The starting design was an 87-residue minibinder that set three helices against a thioredoxin-dependent peroxiredoxin from Alphaproteobacteria. All structures and binding effects described here were computed, so however believable they look, none was measured.

Target sequence: MLKEGQKLPSFKLNNQKGDAVKLPAKDMTIIYFYPKADTPGCTKESCEFQSNLKKFNKFETTVFGISKDSVQRQSKFAEKYKLKFNLLSDESEKICEKFGVWVNKSMYGRTYKGIERSTFLVGKNGKILKIWRKVKVNNHVEEVLDTIKEFSK

Starting binder sequence: DELIKEVAKNVEKFVEELKEEAEEEEISEEKQEVSFLELMDDLLEYYGYNNPEIAERLEKLFKKLVELREKEGYSFEEIVEYLRQQA

Predicted structure:
């Protein structure tokens, strides 16, 4: 299980344009995991990252979203809501497993594996600075921004 | 009333998305069911956040939808129609 203070292992995933993206980036990096593109909660979270994108860029921070959605679904999601940051596709769930966000879920007697909404803040040296697990969307993006401000002092 | 209309809109969108995906590749029934469960979980969080009354209503509604799928064999389109009748 990844922990704060640990160096993030390097990995690659395709973004919504079909381009391979390697992480961690050289900038401070936000990696947020969402269960399913274009559901109301995931849309709210993604749009809040988008509306604060200039503020994140001011602190030399790049935003990446990750889900199990296909490149095609990520593309439609980004086009529909004008999301200008990378949305990465982890269809095999291998990266989600490495981050410890591929978890057992249960609803009404059905069990399944799914993504636990989570956010990772990674420093310029590739070291994990902060982990949010079991994220609730309300006020989350503002909290992430506030945390970045503290690390940028 | 308005809550059920919002749920219906989201399930309708889900059905449209499944149809579009099926035109490109076959999607297993298990994958479709997991996607439906993911949608309901997201709606519960989105509408039910800090609102125990709405959360309780959604939990009861979603339990009924799962029963209709599993016990009555409702298609997702029949789920949409059920929701419209409840609105």
């Amino acid at each position: 299980m990844l922990k704060e203070g640990q160096k993030l292992p390097s990995f690659k995933l395709n973004n919504q344009k079909g381009d391979a993206v390697k992480l961690p980036a050289k900038d401070m990096t936000i990696i947020y995991f969402y269960p399913k593109a274009d559901t109301p909660g995931c849309t709210k979270e993604s749009c809040e990252f988008q509306s604060n994108l200039k503020k994140f860029n001011k602190f030399e921070t790049t935003v990446f979203g990750i889900s199990k959605d296909s490149v095609q679904r990520q593309s439609k999601f980004a086009e529909k809501y004008k999301l200008k940051f990378n949305l990465l596709s982890d269809e095999s769930e291998k990266i989600c497993e490495k981050f410890g966000v591929w978890v057992n879920k249960s609803m009404y007697g059905r069990t399944y594996k799914g993504i636990e909404r989570s956010t990772f803040l990674v420093g310029k040296n590739g070291k994990i600075l902060k982990i949010w697990r079991k994220v609730k969307v309300n006020n989350h993006v503002e909290e992430v921004l506030d945390t970045i401000k503290e690390f940028s002092k | 009333d308005e809550l059920i209309k919002e749920v219906a809109k989201n399930v309708e969108k889900f059905v449209e998305e499944l149809k579009e995906e099926a035109e490109e590749e076959e999607i297993s029934e298990e994958k479709q069911e997991v996607s439906f469960l993911e949608l309901m979980d997201d709606l519960l969080e989105y509408y039910g956040y800090n609102n125990p009354e709405i959360a309780e209503r959604l939990e009861k509604l979603f339990k009924k939808l799962v029963e209709l799928r599993e016990k009555e064999g409702y298609s997702f389109e029949e789920i949409v129609e059920y929701l419209r009748q409840q609105a």

Helix 2 ran through the middle of the site. Its D42 hydrogen bonded to target T39 and the backbone of G41 and C42, and both D42 and E45 formed salt bridges with target R117. Binder L43 and Y46 rested on target P40, while V34 and L37 met target Y112. Helix 1 presented charged side chains to target D38, R73 and K76. Helix 3 gathered F62, K63 and V66 around target Y108 and paired E70 with target R110.

## Step 1: L37K/E70D

L37K/E70D made a poorer predicted binder than the starting design. Binder L37 had lain against target R110 and Y112, whereas the lysine touched P40 in a different binding pose. Binder D70 kept no stable contact, so the salt bridge to target R110 was gone too. Disturbing two neighbors of R110 at once may have unseated the binder, though neither change could be blamed alone.

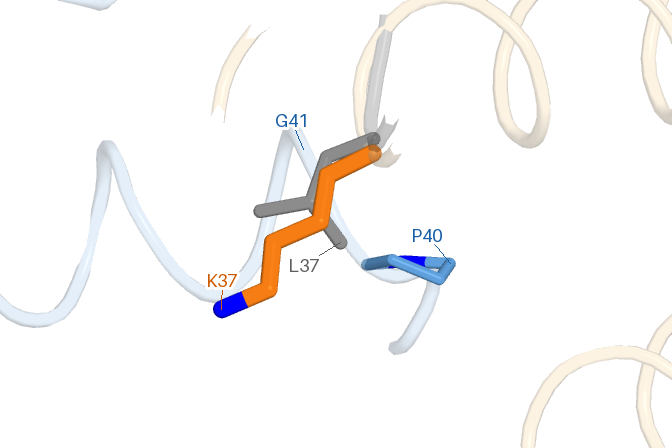
L37K near target P40 and G41, with the old binder overlaid on the new pose, the old side chain gray, the new one orange and target residues blue. The close-ups each come from a single predicted structure, whose polar contacts are dashed; the text goes by what most predictions agree on, which may be fewer bonds.

## Step 2: V34Y/L37M

With V34Y/L37M, predicted binding was about the same. The larger binder residue 34 left target Y112 for K68 and W102, and M37 kept target Y112 while exchanging R110 for Y108. Binder M40 and L44 also reached Y108, as V66 moved from it to target R110. The packing seemed to have been redistributed without net benefit, and the starting design remained the running best.

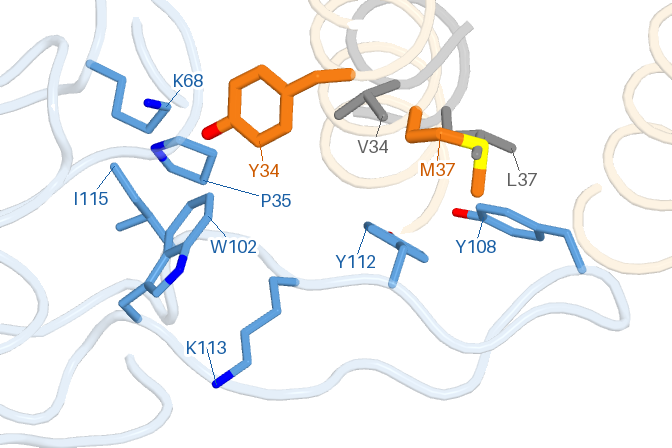
V34Y/L37M among target residues including K68, W102, Y108 and Y112.

## Step 3: E38G

The single change E38G gave a poorer predicted binder and was dropped. The glutamate had only grazed target P35, K36, Y112 and G114, so little direct contact was at stake. However, binder D42, one turn along, lost its packing on target P40 and G41 and its hydrogen bond to the C42 backbone. Glycine favors helices poorly and may have loosened the segment that positioned D42.

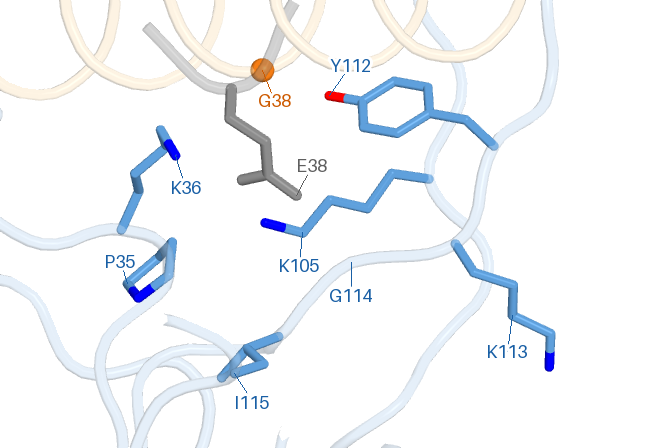
E38G beside target residues including P35, K36, Y112 and G114.

## Step 4: L37I/E45F

Next came L37I/E45F, a poorer predicted binder than the running best. Binder I37 retained target R110 and Y112 and added M107, while M40 gained target Y108. Binder F45 lay against target G41, R117, K136 and V137, but could not reproduce the glutamate's salt bridge to R117 or its hydrogen bond to the V137 backbone. Those polar losses plausibly outweighed the added packing, although the isoleucine may also have contributed.

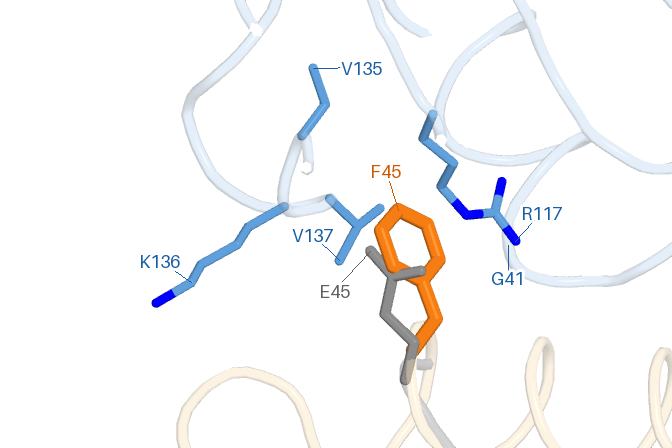
E45F with target G41, R117, V135, K136 and V137.

## Step 5: D41V

D41V produced a comparable predicted binder and was not adopted. The valine still touched target M107, as the aspartate had, but gave up the salt bridge to target K105. Either that ion pair was worth little, or a more hydrophobic neighbor for the methionine made up for it.

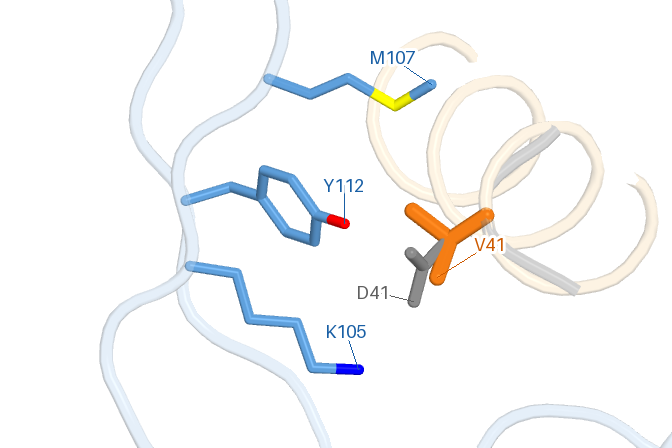
D41V next to target K105, M107 and Y112.

## Step 6: E17N

E17N yielded a better predicted binder and became the running best. Binder E17 had formed a salt bridge with target R73, but also sat near the negative charge of target D38. The neutral asparagine hydrogen bonded to both, which probably relieved the repulsion while preserving a link to the arginine.

Nearby, binder E20 gained a salt bridge to target R73, and E21 gained one to target K36. Binder K13 traded its hydrogen bond to the D38 backbone for packing against that residue.

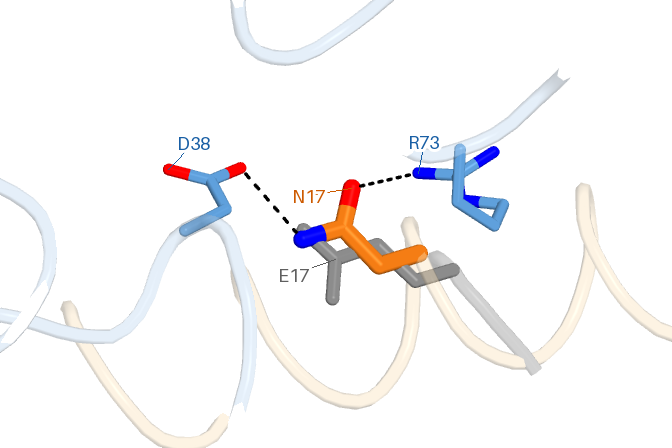
E17N with target D38 and R73.

## Step 7: E38T/M40L

Adding E38T/M40L gave a better predicted binder, and both changes were carried forward with E17N. The old side chains had only brushed the target. Now binder T38 settled against target P35, and L40 against target M107. A compact threonine could suit the proline ring, and leucine is a natural partner for methionine, but the benefit could not be divided between them.

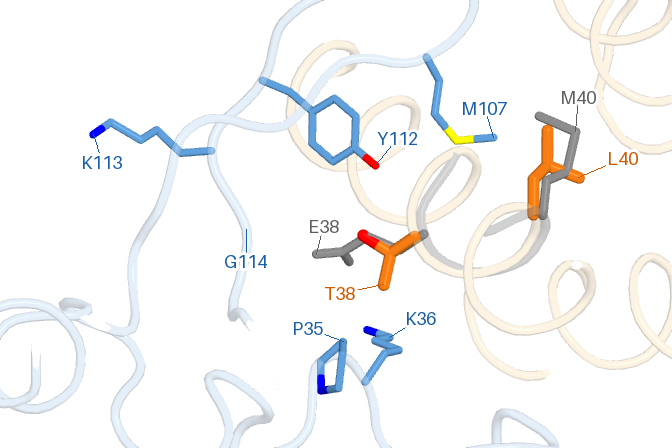
E38T/M40L with target residues including P35, K36, M107 and Y112.

## Step 8: K63M

K63M left predicted binding essentially unchanged, so the lysine stayed. Both side chains leaned on target Y108, which suggested that the ring mainly needed an aliphatic chain beside it, with or without a charged tip. Binder E59 lost a hydrogen bond to the same tyrosine, with no evident net cost.

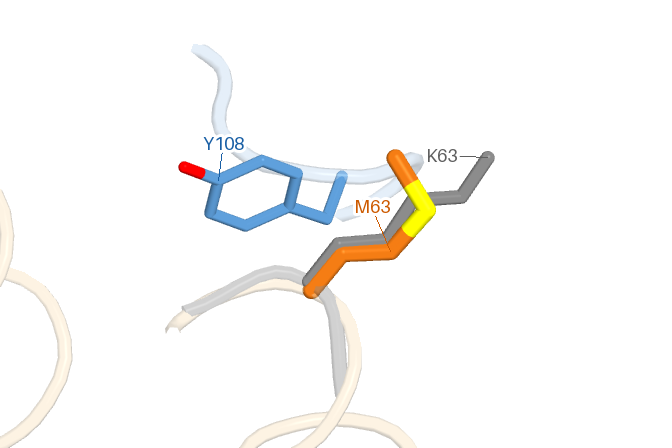
K63M against target Y108.

## Step 9: E20I/E24M

The pair E20I/E24M was a poorer predicted binder and was set aside. Both binder glutamates had formed salt bridges with target R73, and E24 had also hydrogen bonded to target Q72. Afterward, I20 merely skimmed target K76, and M24 kept only packing against Q72. Binder N17 gained packing on R73 but lost its hydrogen bond to target D38, and E45 lost contact with target K136. Hydrophobic side chains appeared to be a poor substitute for the polar network around R73.

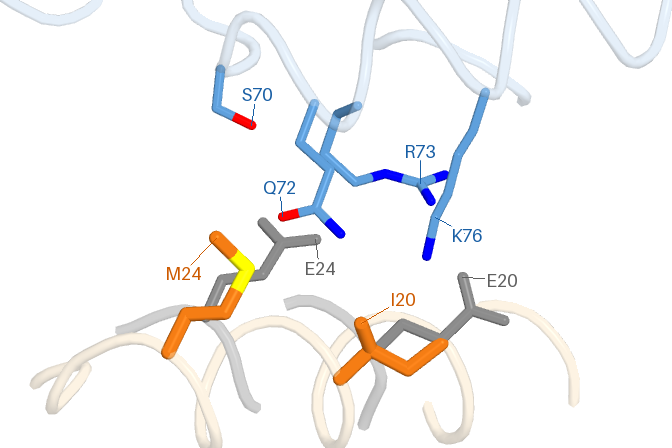
E20I/E24M facing target S70, Q72, R73 and K76.

## Step 10: Y49F

Y49F made neither a better nor a poorer predicted binder and was not kept. In this binder loop, phenylalanine rested on target K136 and N138 just as tyrosine had, so the hydroxyl looked dispensable. Elsewhere, binder D41 gained packing on target M107, and E59 lost a backbone hydrogen bond with target Y108.

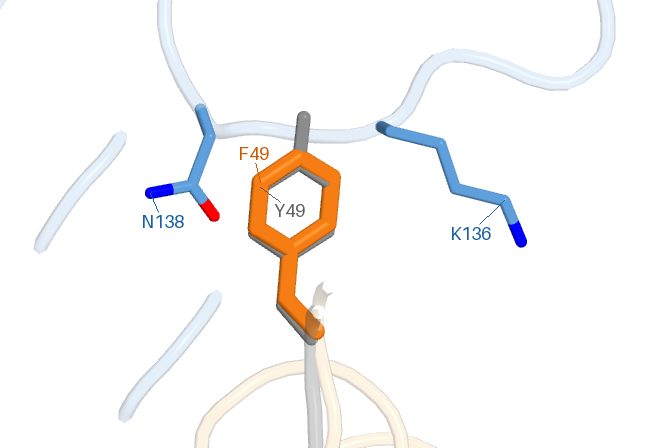
Y49F alongside target K136 and N138.

## Step 11: E70D

On its own, E70D was about as good a predicted binder as the running best, which stayed in place. Binder E70 had only marginal contact with target R110 by now, and the shorter aspartate formed a salt bridge with it. Meanwhile, binder D41 replaced L40 against target M107, and E59 lost its backbone hydrogen bond with target Y108. This tolerance made L37K the likelier cause of the decline in step 1, although the background had since changed.

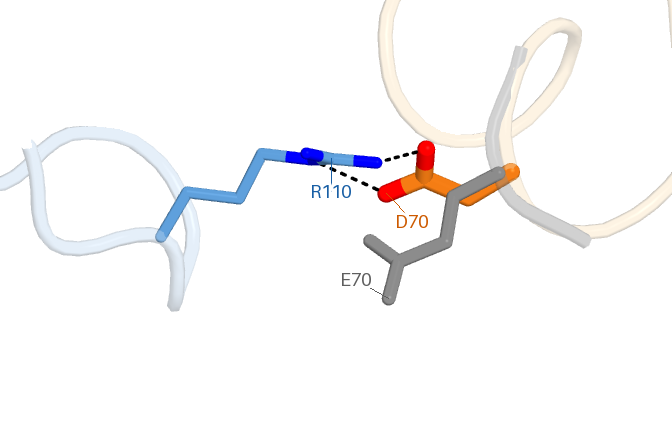
E70D near target R110.

## Step 12: D42T/Y49R

A poorer predicted binder resulted from D42T/Y49R. Binder T42 touched only target P35, giving up the aspartate's hydrogen bonds to T39, G41 and C42, its packing on that stretch and its salt bridge to R117. Binder R49 kept target K136 but lost N138.

Binder S35 and T38 picked up target K36, while helix 1 lost polar links to target K36, D38 and R73. A carboxylate suits a pocket of backbone amides and arginine, so its removal was the likeliest cause, though D42T was never tried alone.

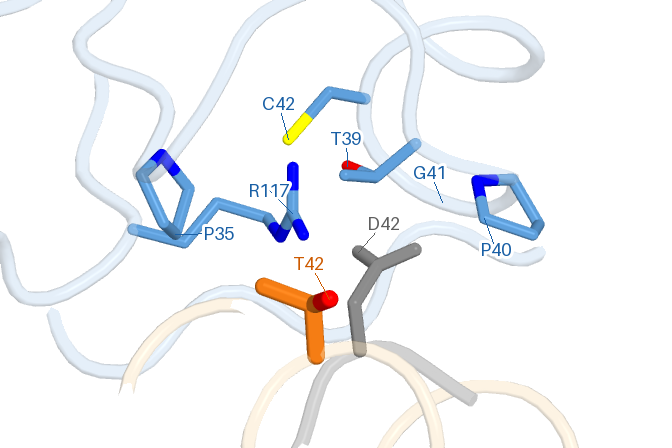
D42T amid target P35, T39, P40, G41, C42 and R117.

## Step 13: L37F/E70D

L37F/E70D came out level with the running best as a predicted binder and was not retained. Binder F37 covered the same target residues as leucine, namely M107, R110 and Y112, and D70 again paired with R110. This patch apparently had room for an aromatic ring without rewarding the extra bulk.

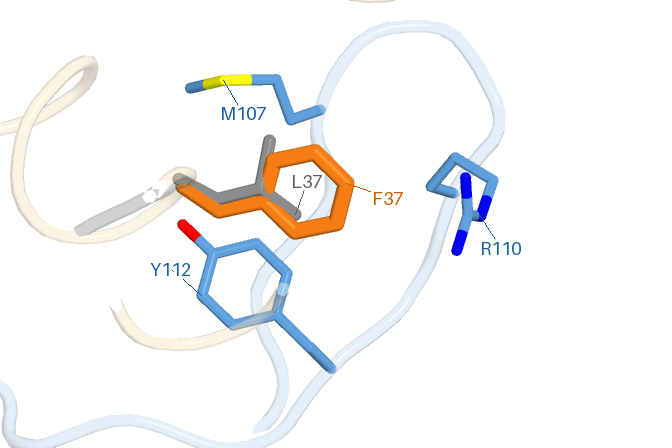
L37F against target M107, R110 and Y112.

## Step 14: K13Q

Predicted binding held steady with K13Q, and the running best stood. Binder K13 had packed against target D38 and formed a salt bridge with it, but also lay close to the positive charge of target K80. Glutamine kept just a glancing contact with K80. Removing an attraction and a repulsion together may have roughly canceled out.

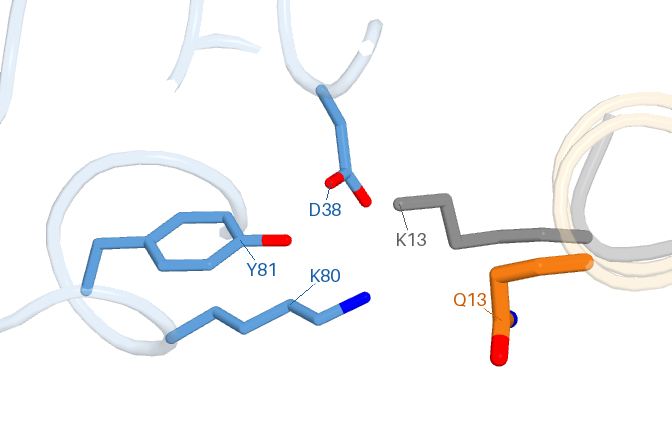
K13Q with target D38, K80 and Y81.

## Step 15: E21Y/T38Y

E21Y/T38Y was a far poorer predicted binder. Binder Y21 stayed against target R73 but lost the salt bridge to K36. Binder Y38 left target P35 for K36, Y112 and G114, and hydrogen bonded to the K113 backbone.

Along helix 2, E33 and D41 gained contacts, but L39 came away from target T39 and E45 from target K136. The bulky ring at position 38 may have shifted the central helix despite making new contacts of its own, though the effect of E21Y could not be separated out.

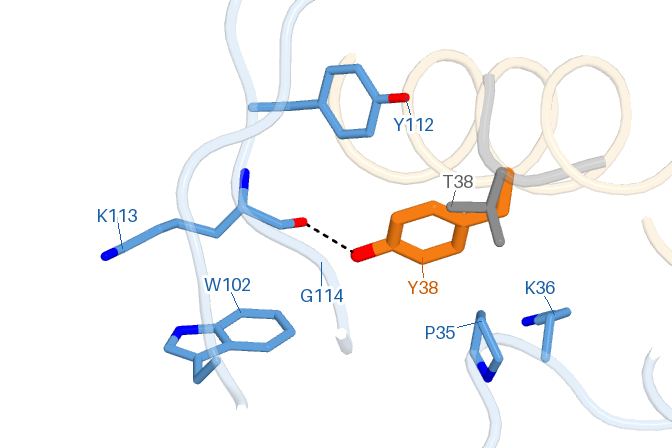
T38Y among target P35, K36, W102, Y112, K113 and G114.

## Step 16: L58Y

L58Y gave a similar predicted binder and was not taken forward. Both side chains scarcely reached target Y108. Binder Y46 gained packing on target V137 and Y47 on target P40, while E45 lost its links to target R117, K136 and V137. The contacts did not clearly explain why those losses were tolerated, but they cautioned against treating E45 as indispensable after step 4.

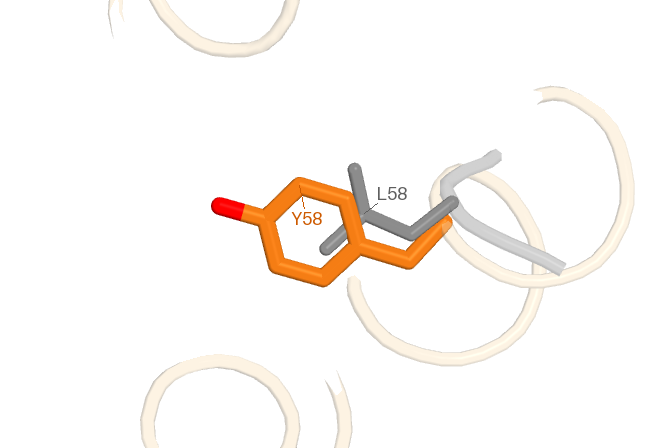
L58Y on the binder, with no target residue near enough to be drawn.

## Step 17: E21Q

With E21Q, the design was an equivalent predicted binder, and the glutamate was retained. Glutamine kept the packing on target R73, but shed both the salt bridge to target K36 and the like-charge pairing with target D69. Binder S35 gained contact with K36. As in step 14, favorable and unfavorable charge effects may have offset each other.

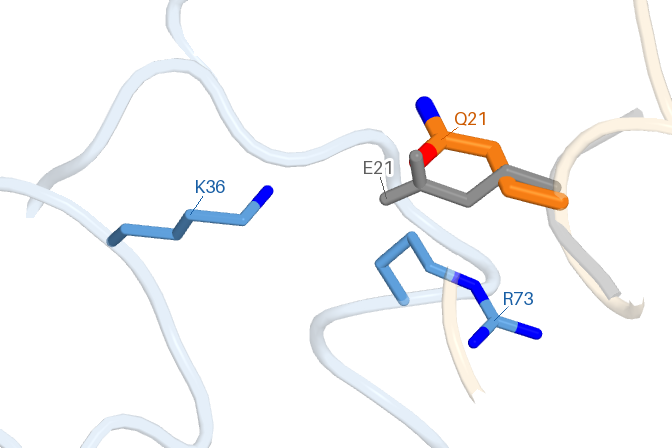
E21Q beside target K36 and R73.

## The final design and what the target wants

The overall best was the design from step 7, carrying E17N/E38T/M40L. It was a far better predicted binder than the start, and its interface was modeled with confidence.

Final binder sequence: DELIKEVAKNVEKFVENLKEEAEEEEISEEKQEVSFLTLLDDLLEYYGYNNPEIAERLEKLFKKLVELREKEGYSFEEIVEYLRQQA

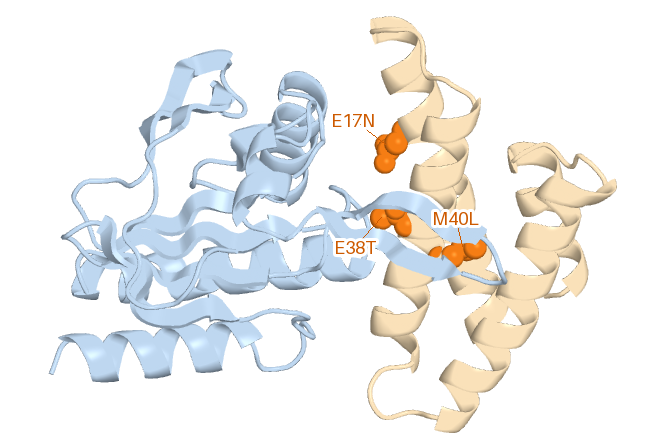
The whole final complex, with the target pale blue, the binder pale orange and the side chains of E17N/E38T/M40L as orange spheres.

The predictions favored an interface centered on helix 2, with an aspartate at binder position 42 engaging target T39, G41, C42 and R117. A glutamate at 45 supported it, though the evidence there was mixed. Around that polar center, they favored a hydrophobic side chain at binder position 37 against target M107, R110 and Y112, and the combination of T38 on target P35 with L40 on target M107. Binder L43 and Y46 on target P40, and F62 and V66 on target Y108, completed the packing but were never varied.

On helix 1, the predictions preferred a neutral hydrogen bonding residue at 17, between the target's oppositely charged D38 and R73, and glutamates at 20 and 24 facing R73. Binder positions 13, 21, 41, 49, 58, 63 and 70 each tolerated the single change tried, without gain.

They disfavored glycine at binder position 38 and a hydrophobic pair at 20 and 24. Judging from paired changes only, lysine at 37, tyrosine at 38, threonine at 42 and phenylalanine at 45 were also choices to avoid.